Binder design against a thioredoxin domain-containing protein from Marinimicrobia bacterium

The target was a thioredoxin domain-containing protein from Marinimicrobia bacterium.

Target sequence: MLQRKNESYTLRFVHRLWIFGFFFCFNCGGFELRLITVDELLREVRSYRGEKAVLVNIWATWCKPCVDEFPMIVNLENTEKDLKVIFVSADFIDNKKEVKKFLIQQNLKEDLFIKNQKDQKFIDGLHKDWTGALPFTILFGKTTGKVVDYWEGKRSKKEFLAAIRKTIK

Starting binder, 70 residues: MKKPKEIFKEHVLKHKKYFKKELKKKGKKLSDKEFEEFVEKKGEKYEESMLKRKKYDESFQWFPFERYLD

Co-folded model of the target and the binder:
């Protein structure tokens, strides 16, 4: 990730010289689709505690309502200053190419995830009230890092914004 | 919008090799014909589960297909 805060990128001048000095194996291209378990996902979420609220969206390429709402959610991260959006595909691993193609078409370059865990274990680990319906959206508070809202199914931009505003406060 | 059982059948049949392997681990070794019959029967149970939801509509699709291997 070229824009990750954990590198303290105020020293980007030095980092760029490193990139030019290395082989192309430093195409930290953000096109890597990362396999993730629910525990790893929650660890990613916790890393934003105190800095951003986190919206997690579980989706799949074959899920029409997921795909329909996807571009609106991508835009929310761009317009909502204190919000991090994390998408996790529930597609089977053999569908990685289709997942990656879709994410590239959405202009997403970093933090690209696909579930690498059996469905029920991932569902149970993420939230007790999630029945397994897609899309699934769950919001974590900026200050507390704890769940502050969640829902199943497609929602409008207005409904997303209302939930997000409660979370960032 | 496709009926829930059609979504289930389409997905599970697309990934037949994976699901037959998981069933074999559970002691169910099925021929291709037996697998299709199993998928049809489980697709009906899947749809029943979806329709029991308080407010089924086209805003969502159920993804835990593995739940129905038991």
């Amino acid at each position: 990730m070229l824009q990750r805060k954990n590198e303290s990128y105020t020293l980007r001048f030095v980092h760029r010289l490193w990139i030019f000095g290395f082989f192309f194996c430093f195409n930290c291209g953000g096109f890597e689709l990362r396999l993730i378990t629910v525990d790893e996902l929650l660890r990613e979420v916790r890393s934003y505690r105190g800095e951003k609220a986190v919206l997690v969206n579980i989706w799949a390429t074959w899920c029409k309502p997921c795909v329909d709402e996807f571009p609106m959610i991508v835009n929310l991260e761009n317009t909502e200053k204190d919000l991090k959006v994390i998408f996790v595909s529930a597609d089977f691993i053999d569908n990685k190419k289709e997942v990656k193609k879709f994410l590239i078409q959405q202009n997403l370059k970093e933090d690209l995830f696909i579930k690498n865990q059996k469905d029920q274990k991932f569902i149970d680990g993420l939230h007790k009230d999630w029945t397994g319906a897609l899309p699934f959206t769950i919001l974590f508070g900026k200050t507390t890092g704890k769940v502050v809202d969640y829902w199943e199914g497609k929602r409008s931009k207005k409904e997303f914004l209302a939930a997000i505003r409660k979370t960032i406060k | 919008m496709k009926k829930p059982k059609e979504i289930f059948k389409e997905h599970v049949l697309k990934h037949k090799k994976y699901f037959k392997k998981e069933l074999k681990k559970k002691g169910k070794k099925l021929s291709d014909k037996e697998f299709e019959e199993f998928v049809e029967k489980k697709g009906e149970k899947y749809e029943e589960s979806m329709l029991k939801r308080k407010k089924y509509d086209e805003s969502f699709q159920w993804f835990p297909f593995e739940r129905y291997l038991d």

All structures and binding outcomes described here were computed from predicted models; none was measured in the laboratory.

The first mutant carried F19Q/E66K and was compared with the starting binder, which served as the template, meaning the best design so far. Against the target, the F19Q/E66K variant was predicted to perform worse than the template, so neither substitution was kept. In the template, F19 on helix 2 packed against target F92. E66, in the long loop near the binder's C-terminus, packed on target K118 and D119 and used its side chain to hydrogen-bond the backbone of D119, although its own negative charge sat close to that of D119. The model could not place Q19 or K66 reliably. A likely reason is that Q19 gave up an aromatic contact while K66 put a positive charge beside K118, but the pair was not separated.

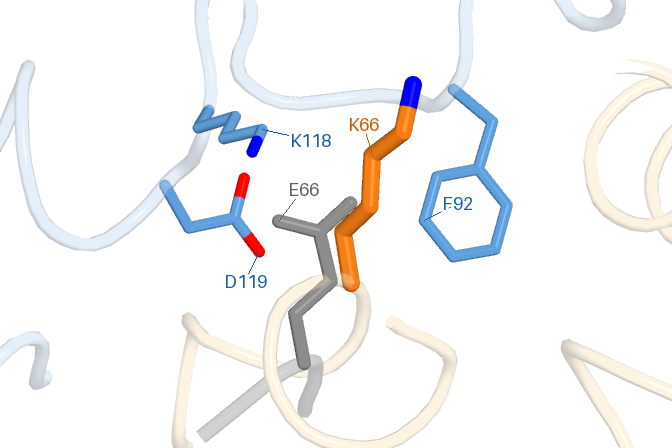
Close-up of E66K, with the old side chain in gray, the new one in orange and target residues F92, K118 and D119 in blue. In every panel, a dashed line is a polar contact in that particular model; only those that persist from model to model count as bonds in the text.

The next mutant combined H15D with F63M. The H15D/F63M variant was a drop, predicted to bind the target worse, and the template stayed as it was. H15, in the loop between helices 1 and 2, had packed on target F92 and hydrogen-bonded to target D94. F63, in the C-terminal loop, had touched target W62, A90, D119, I123, W130, G132 and L134, and its backbone had paired with the backbone of G132. Neither new residue had a dependable position in the model. D15 would have brought a negative charge towards D94, which probably hurt; what M63 contributed could not be told from this pair.

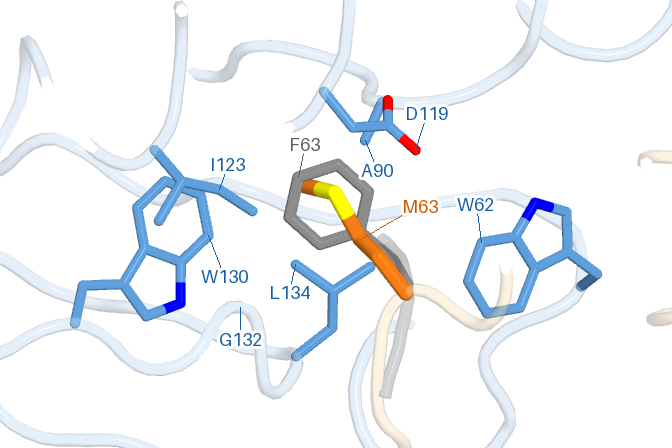
Close-up of F63M with target residues W62, A90, D119, I123, W130, G132 and L134.

K41E/W62L came next. When K41E/W62L was assessed, the binder was predicted to perform like the template. With no gain to carry forward, the template was unchanged. Position 41, on helix 3, had no steady contact with the target either before or after. The binder's W62, in the C-terminal loop, had packed on target T131, and L62 packed on the neighboring G132 instead. One apolar contact replaced another, which fits the even result.

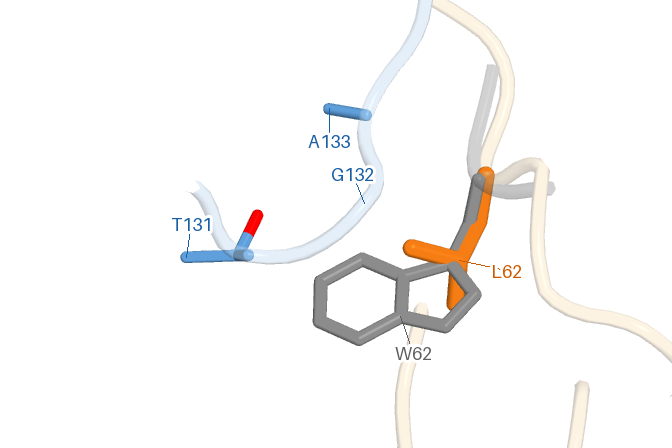
Close-up of W62L with target residues T131, G132 and A133.

The following mutant was Q61H/E66S. Versus the template, Q61H/E66S was predicted to bind worse, and both substitutions were discarded. Q61 had packed on target C63 and P65 while its backbone paired with that of L134. E66 had made the contacts with K118 and D119 described above. Both replacements lacked a trustworthy placement. S66 is short and uncharged, so it probably could not do the work of E66, but the share due to H61 remained unknown.

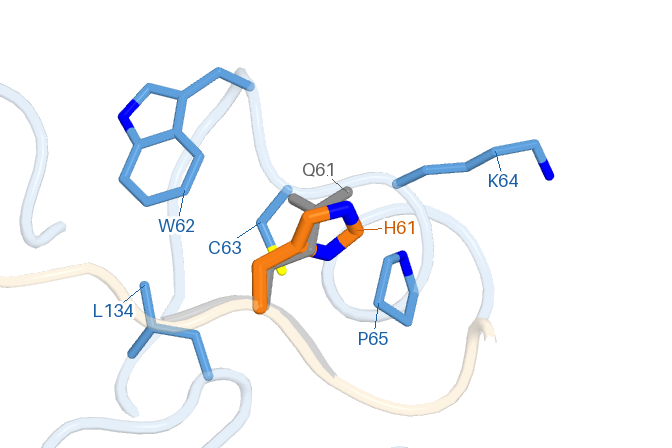
Close-up of Q61H with target residues W62, C63, K64, P65 and L134.

E66G then tested position 66 by itself. Against the target, the E66G variant was predicted to perform worse than the template, which was retained. Here the loss belonged to one substitution. Glycine has no side chain with which to pack on K118 or hydrogen-bond the backbone of D119, and the model found no reliable arrangement for it. The inference is that the side chain of E66 was useful despite the nearby negative charge of D119.

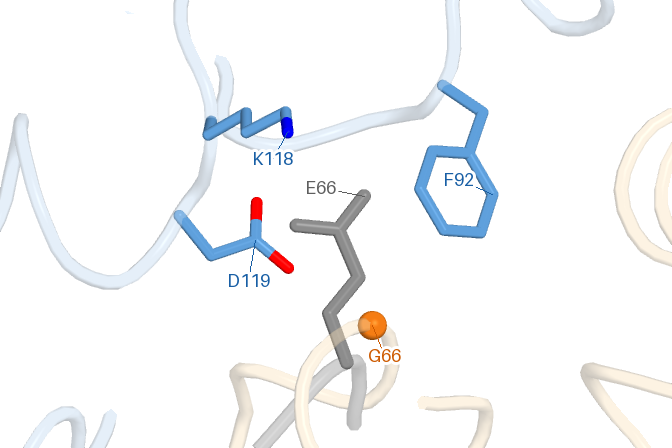
Close-up of E66G with target residues F92, K118 and D119.

E58R/R67N changed two other residues of the C-terminal loop. The E58R/R67N variant was a drop, with weaker binding predicted, and the template stood. E58 had made only a marginal contact with target P65. R67 had done more: its side chain hydrogen-bonded to target Q120 and to the backbone of T131. Neither R58 nor N67 was placed with confidence. Asparagine is much shorter than arginine and may not have reached both partners, though E58R could also have contributed.

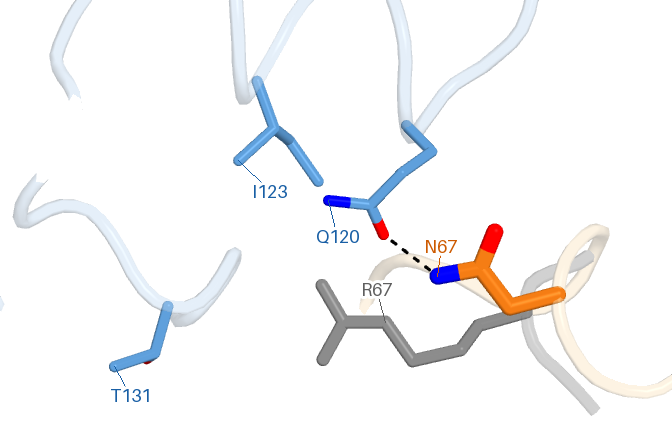
Close-up of R67N with target residues Q120, I123 and T131.

F63Y/E66Y put tyrosine at two positions. When F63Y/E66Y was assessed, the binder was predicted to underperform the template, and neither tyrosine was carried forward. F63 had filled a largely apolar site formed by target residues including W62, A90, I123, W130 and L134, while E66 had reached K118 and D119. Both tyrosines were left without a clear pose. Y63 would have added a polar hydroxyl to the apolar site, and Y66 removed the acid next to K118; either could have been costly.

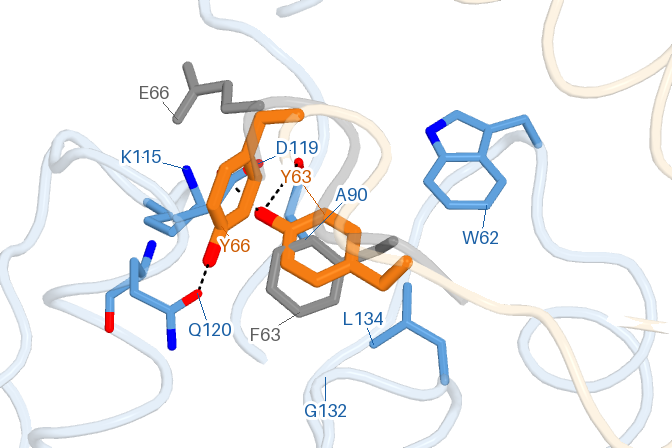
Close-up of F63Y and E66Y with target residues W62, A90, K115, D119, Q120, G132 and L134.

K14S/E66Q was the next mutant. Versus the template, K14S/E66Q was predicted to bind worse, so the template did not change. K14, on helix 1, had only a slight contact with target N95. E66 again had the larger role, at K118 and D119. The model was unsure where S14 and Q66 would sit. Glutamine is close to glutamate in size but has no charge, so a weaker attraction to K118 is a plausible cause, with K14S as a possible second one.

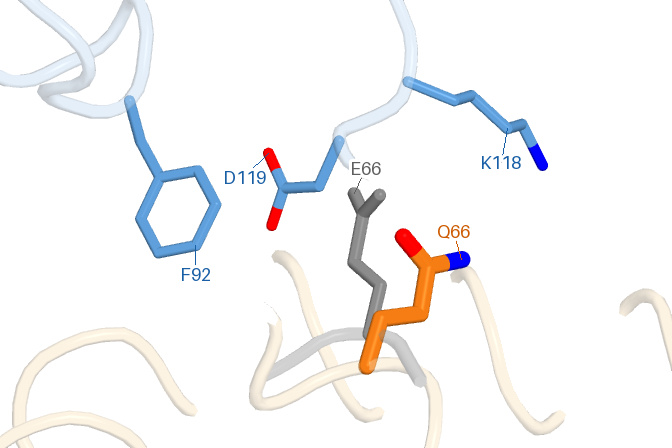
Close-up of E66Q with target residues F92, K118 and D119.

H11Q/F60L paired a helix 1 residue with one in the C-terminal loop. Against the target, the H11Q/F60L variant was predicted to perform better than the template. Both substitutions were kept, and this mutant became the new template. Q11 still packed on target W62, as H11 had. F60 had packed on target A133, whereas L60 packed on E152 and G153. I7, also on helix 1, gained a contact with target W62. The smaller L60 may have suited its surroundings better, but the contacts do not show which substitution brought the gain.

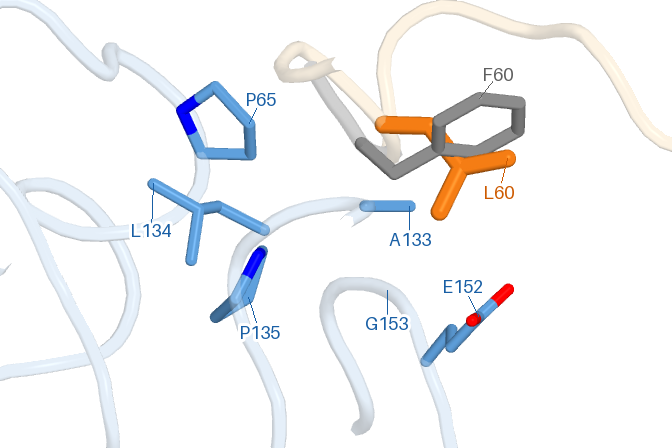
Close-up of F60L with target residues P65, A133, L134, P135, E152 and G153.

On this new template, W62K/P64Y was tried. The W62K/P64Y variant was a drop, predicted to bind the target worse, and the template remained. The binder's W62 had been packing on target G132 and A133; K62 kept only A133. P64 had packed on I123 and G132, while Y64 packed on D119 and I123. F63 gained a contact with K115, but the backbone pairing of S59 with K154, the packing of E66 on D119 and the hydrogen bond from R67 to Q120 all disappeared. A charged lysine was probably a poor match for the small apolar patch at A133, though Y64 may share the blame.

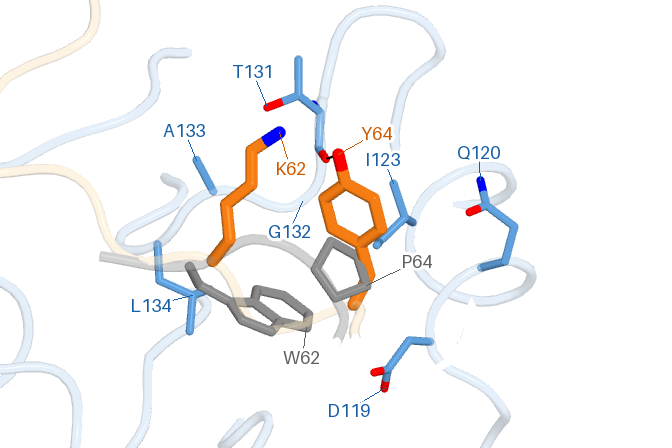
Close-up of W62K and P64Y with target residues D119, Q120, I123, T131, G132, A133 and L134.

H15N was a single substitution in the loop after helix 1. When H15N was assessed, the binder was predicted to outperform the template, so N15 was kept and a new template was set. H15 had packed on target F92 and hydrogen-bonded to D94. N15 still packed on F92 but hydrogen-bonded to N95 instead, and K14 now packed on N95 as well. A small, neutral, polar residue seemed to suit this edge of the target, where it could pair with another asparagine.

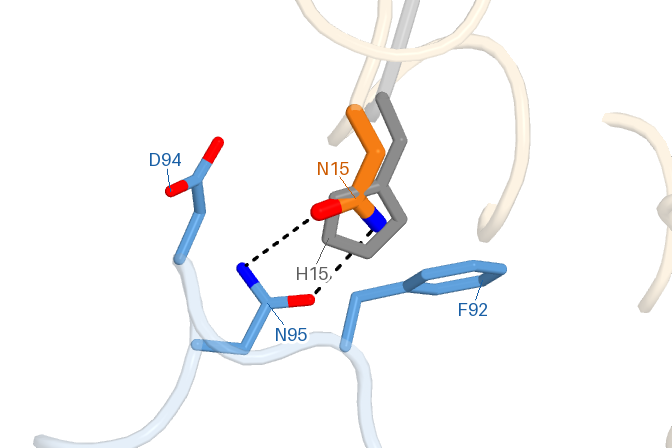
Close-up of H15N with target residues F92, D94 and N95.

E66D shortened the acid at position 66. Versus the template, E66D was predicted to bind worse, and E66 was retained. The negative charge was preserved, yet D66 lost the packing on K118 and D119 and the hydrogen bond to the backbone of D119. Only the unfavorable closeness to the charge of D119 was left. Aspartate is one carbon shorter than glutamate, so the likely lesson is that length mattered here as well as charge.

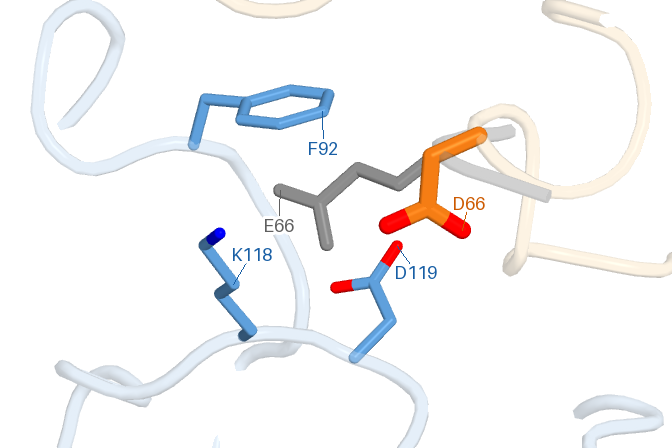
Close-up of E66D with target residues F92, K118 and D119.

Q61F/P64F placed two phenylalanines on either side of positions 62 and 63. Against the target, the Q61F/P64F variant was predicted to perform far worse than the template, which was kept. Q61 had packed on target C63 and P65 with its backbone paired to L134, and P64 had packed on D119, I123 and G132. Neither phenylalanine could be positioned with any certainty. Two large aromatic rings may have been too bulky for this closely packed loop, but their effects were not separated.

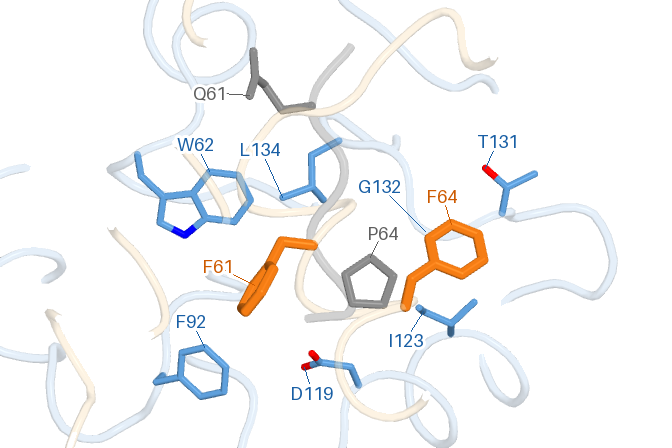
The Q61F and P64F variant laid onto the earlier design's pose, with target residues W62, F92, D119, I123, T131, G132 and L134.

I7E/E66K changed helix 1 and the C-terminal loop together. The I7E/E66K variant was a drop, with much weaker binding predicted, and the template was untouched. I7 had packed on target W62, and E66 had made its usual contacts with K118 and D119. The model offered no settled position for either new residue. E7 would have set a charge against an aromatic side chain, and K66 would have faced K118 with the same charge; both changes probably hurt.

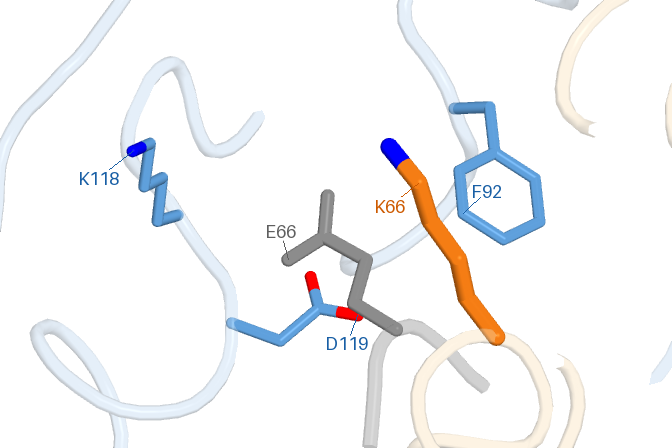
Close-up of E66K with target residues F92, K118 and D119.

F63M now appeared by itself. When F63M was assessed, the binder was predicted to perform like the template, so F63 stayed. M63 kept its contacts with target A90, D119, I123, W130 and L134 and its backbone pairing with G132. It lost packing on W62 and G132, gained K115, and E66 no longer packed on D119. Methionine is also large and apolar, which probably explains the even result. It also suggests that H15D did much of the harm in the earlier H15D/F63M pair, although the template had changed since then.

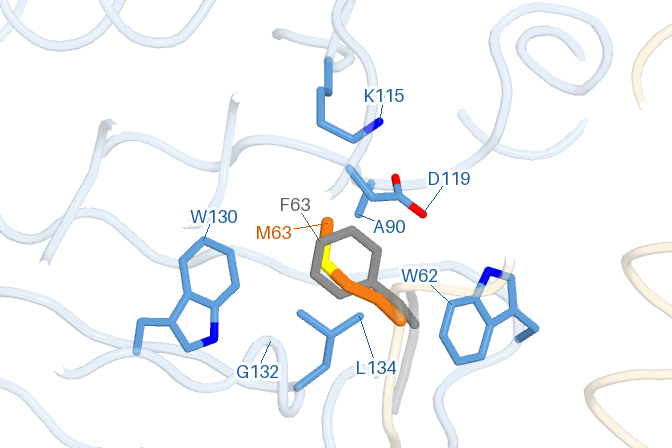
Close-up of F63M with target residues W62, A90, K115, D119, W130, G132 and L134.

S59W enlarged a residue at the near end of the binding loop. Versus the template, S59W was predicted to bind worse, and S59 was kept. S59 had packed on target K154 and paired with it backbone to backbone. W59 still packed on K154, but the backbone hydrogen bond was gone. The bulk of tryptophan may have shifted the loop enough to break it.

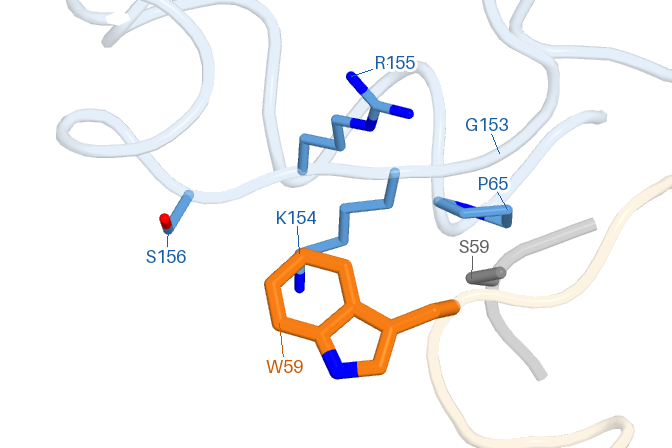
Close-up of S59W with target residues P65, G153, K154, R155 and S156.

Q61L/W62L changed two neighbors in the same loop. Against the target, the Q61L/W62L variant was predicted to perform better than the template. Both leucines were carried forward in a new template. L61 kept its contact with target C63 and its backbone pairing with L134, and it exchanged packing on P65 for packing on target W62. L62 packed on G132 and A133, where the binder's W62 had reached only G132, and L60 also gained A133. More apolar contact is a reasonable explanation, but the credit belongs to the pair.

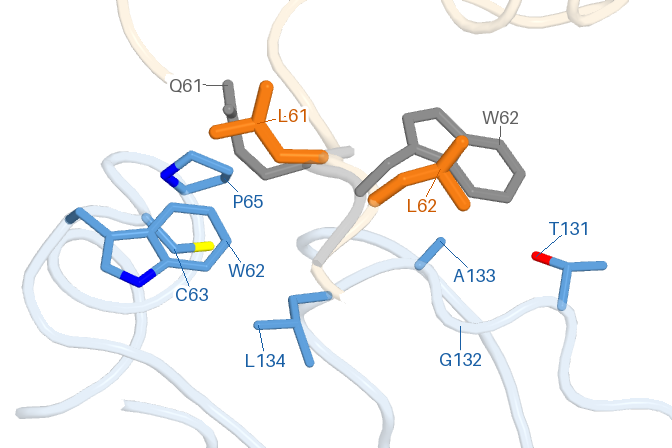
Close-up of Q61L and W62L with target residues W62, C63, P65, T131, G132, A133 and L134.

N15H/L62K restored histidine at position 15 and put lysine at position 62. The N15H/L62K variant was a drop, predicted to bind far worse, and the template held. H15 packed on F92 and returned to hydrogen-bonding D94. K62 still packed on G132 and A133, so its own contacts did not reveal the problem. Elsewhere, K14 exchanged its packing on N95 for a hydrogen bond, while R53 lost its hydrogen bond to T131 and E66 lost the one to the backbone of D119. A lysine charge on an apolar patch was probably unfavorable, but N15H came with it.

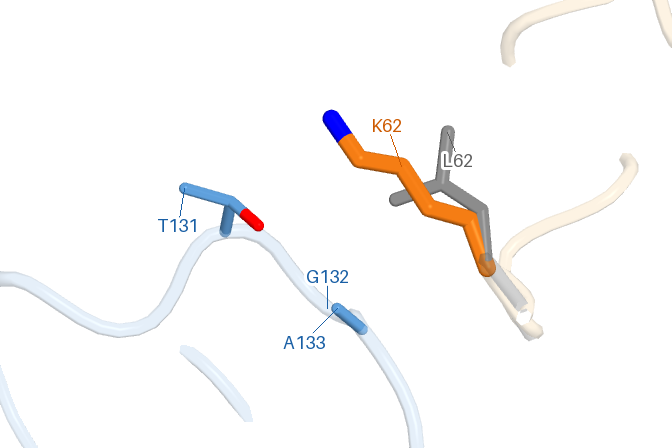
Close-up of L62K with target residues T131, G132 and A133.

L62I/E66N was built on the same template. When L62I/E66N was assessed, the binder was predicted to underperform the template by a wide margin, and neither substitution was kept. I62 packed on G132 and A133 just as L62 had. N66 had no steady contact with the target, and the salt bridge from E22 to K118 and the hydrogen bond from R53 to T131 were lost too. Asparagine is both shorter than glutamate and uncharged, so E66N was the likelier cause, though L62I cannot be cleared.

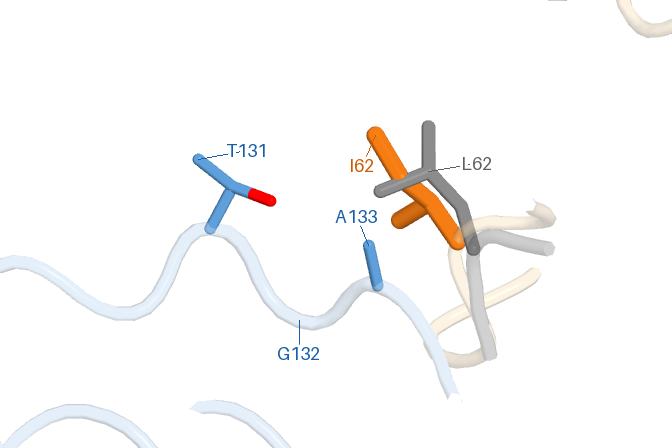
Close-up of L62I with target residues T131, G132 and A133.

The best design overall was therefore the template that came out of Q61L/W62L. It differed from the starting binder by H11Q, H15N, F60L, Q61L and W62L, and it was predicted to bind far better than that start.

Final design: MKKPKEIFKEQVLKNKKYFKKELKKKGKKLSDKEFEEFVEKKGEKYEESMLKRKKYDESLLLFPFERYLD

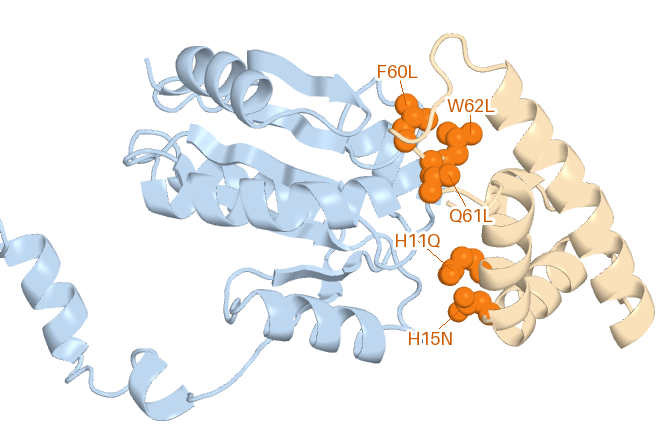
The whole final complex, with the target in pale blue, the binder in pale orange and the side chains that differ from the start as orange spheres.

What the predictions favor for this target is a mostly apolar C-terminal loop with polar and charged contacts around it. Position 63 carries the broadest contact and wants a large apolar side chain: phenylalanine and methionine came out even, while tyrosine appeared only in a losing pair. Leucine suits positions 60, 61 and 62, next to target C63, G132, A133 and G153, though every gain there came from paired substitutions. Lysine at 62 is best avoided, since both mutants carrying it were predicted to do worse. Proline is the safer choice at 64, with the same caution about pairs.

Position 66 gives the firmest lesson. It wants glutamate, long enough to reach the backbone of D119 and negatively charged beside K118. Glycine and aspartate each failed alone in the predictions, and every pair that replaced E66 also lost ground. At position 15, asparagine was favored over histidine beside F92 and N95, and aspartate near D94 looks unwise. I7 and F19 offer apolar contact to target W62 and F92, and polar or charged replacements there appeared only in losing pairs. S59 should stay small to protect its backbone pairing with K154. R67 is worth keeping for Q120 and T131, although its only replacement was tested alongside another change.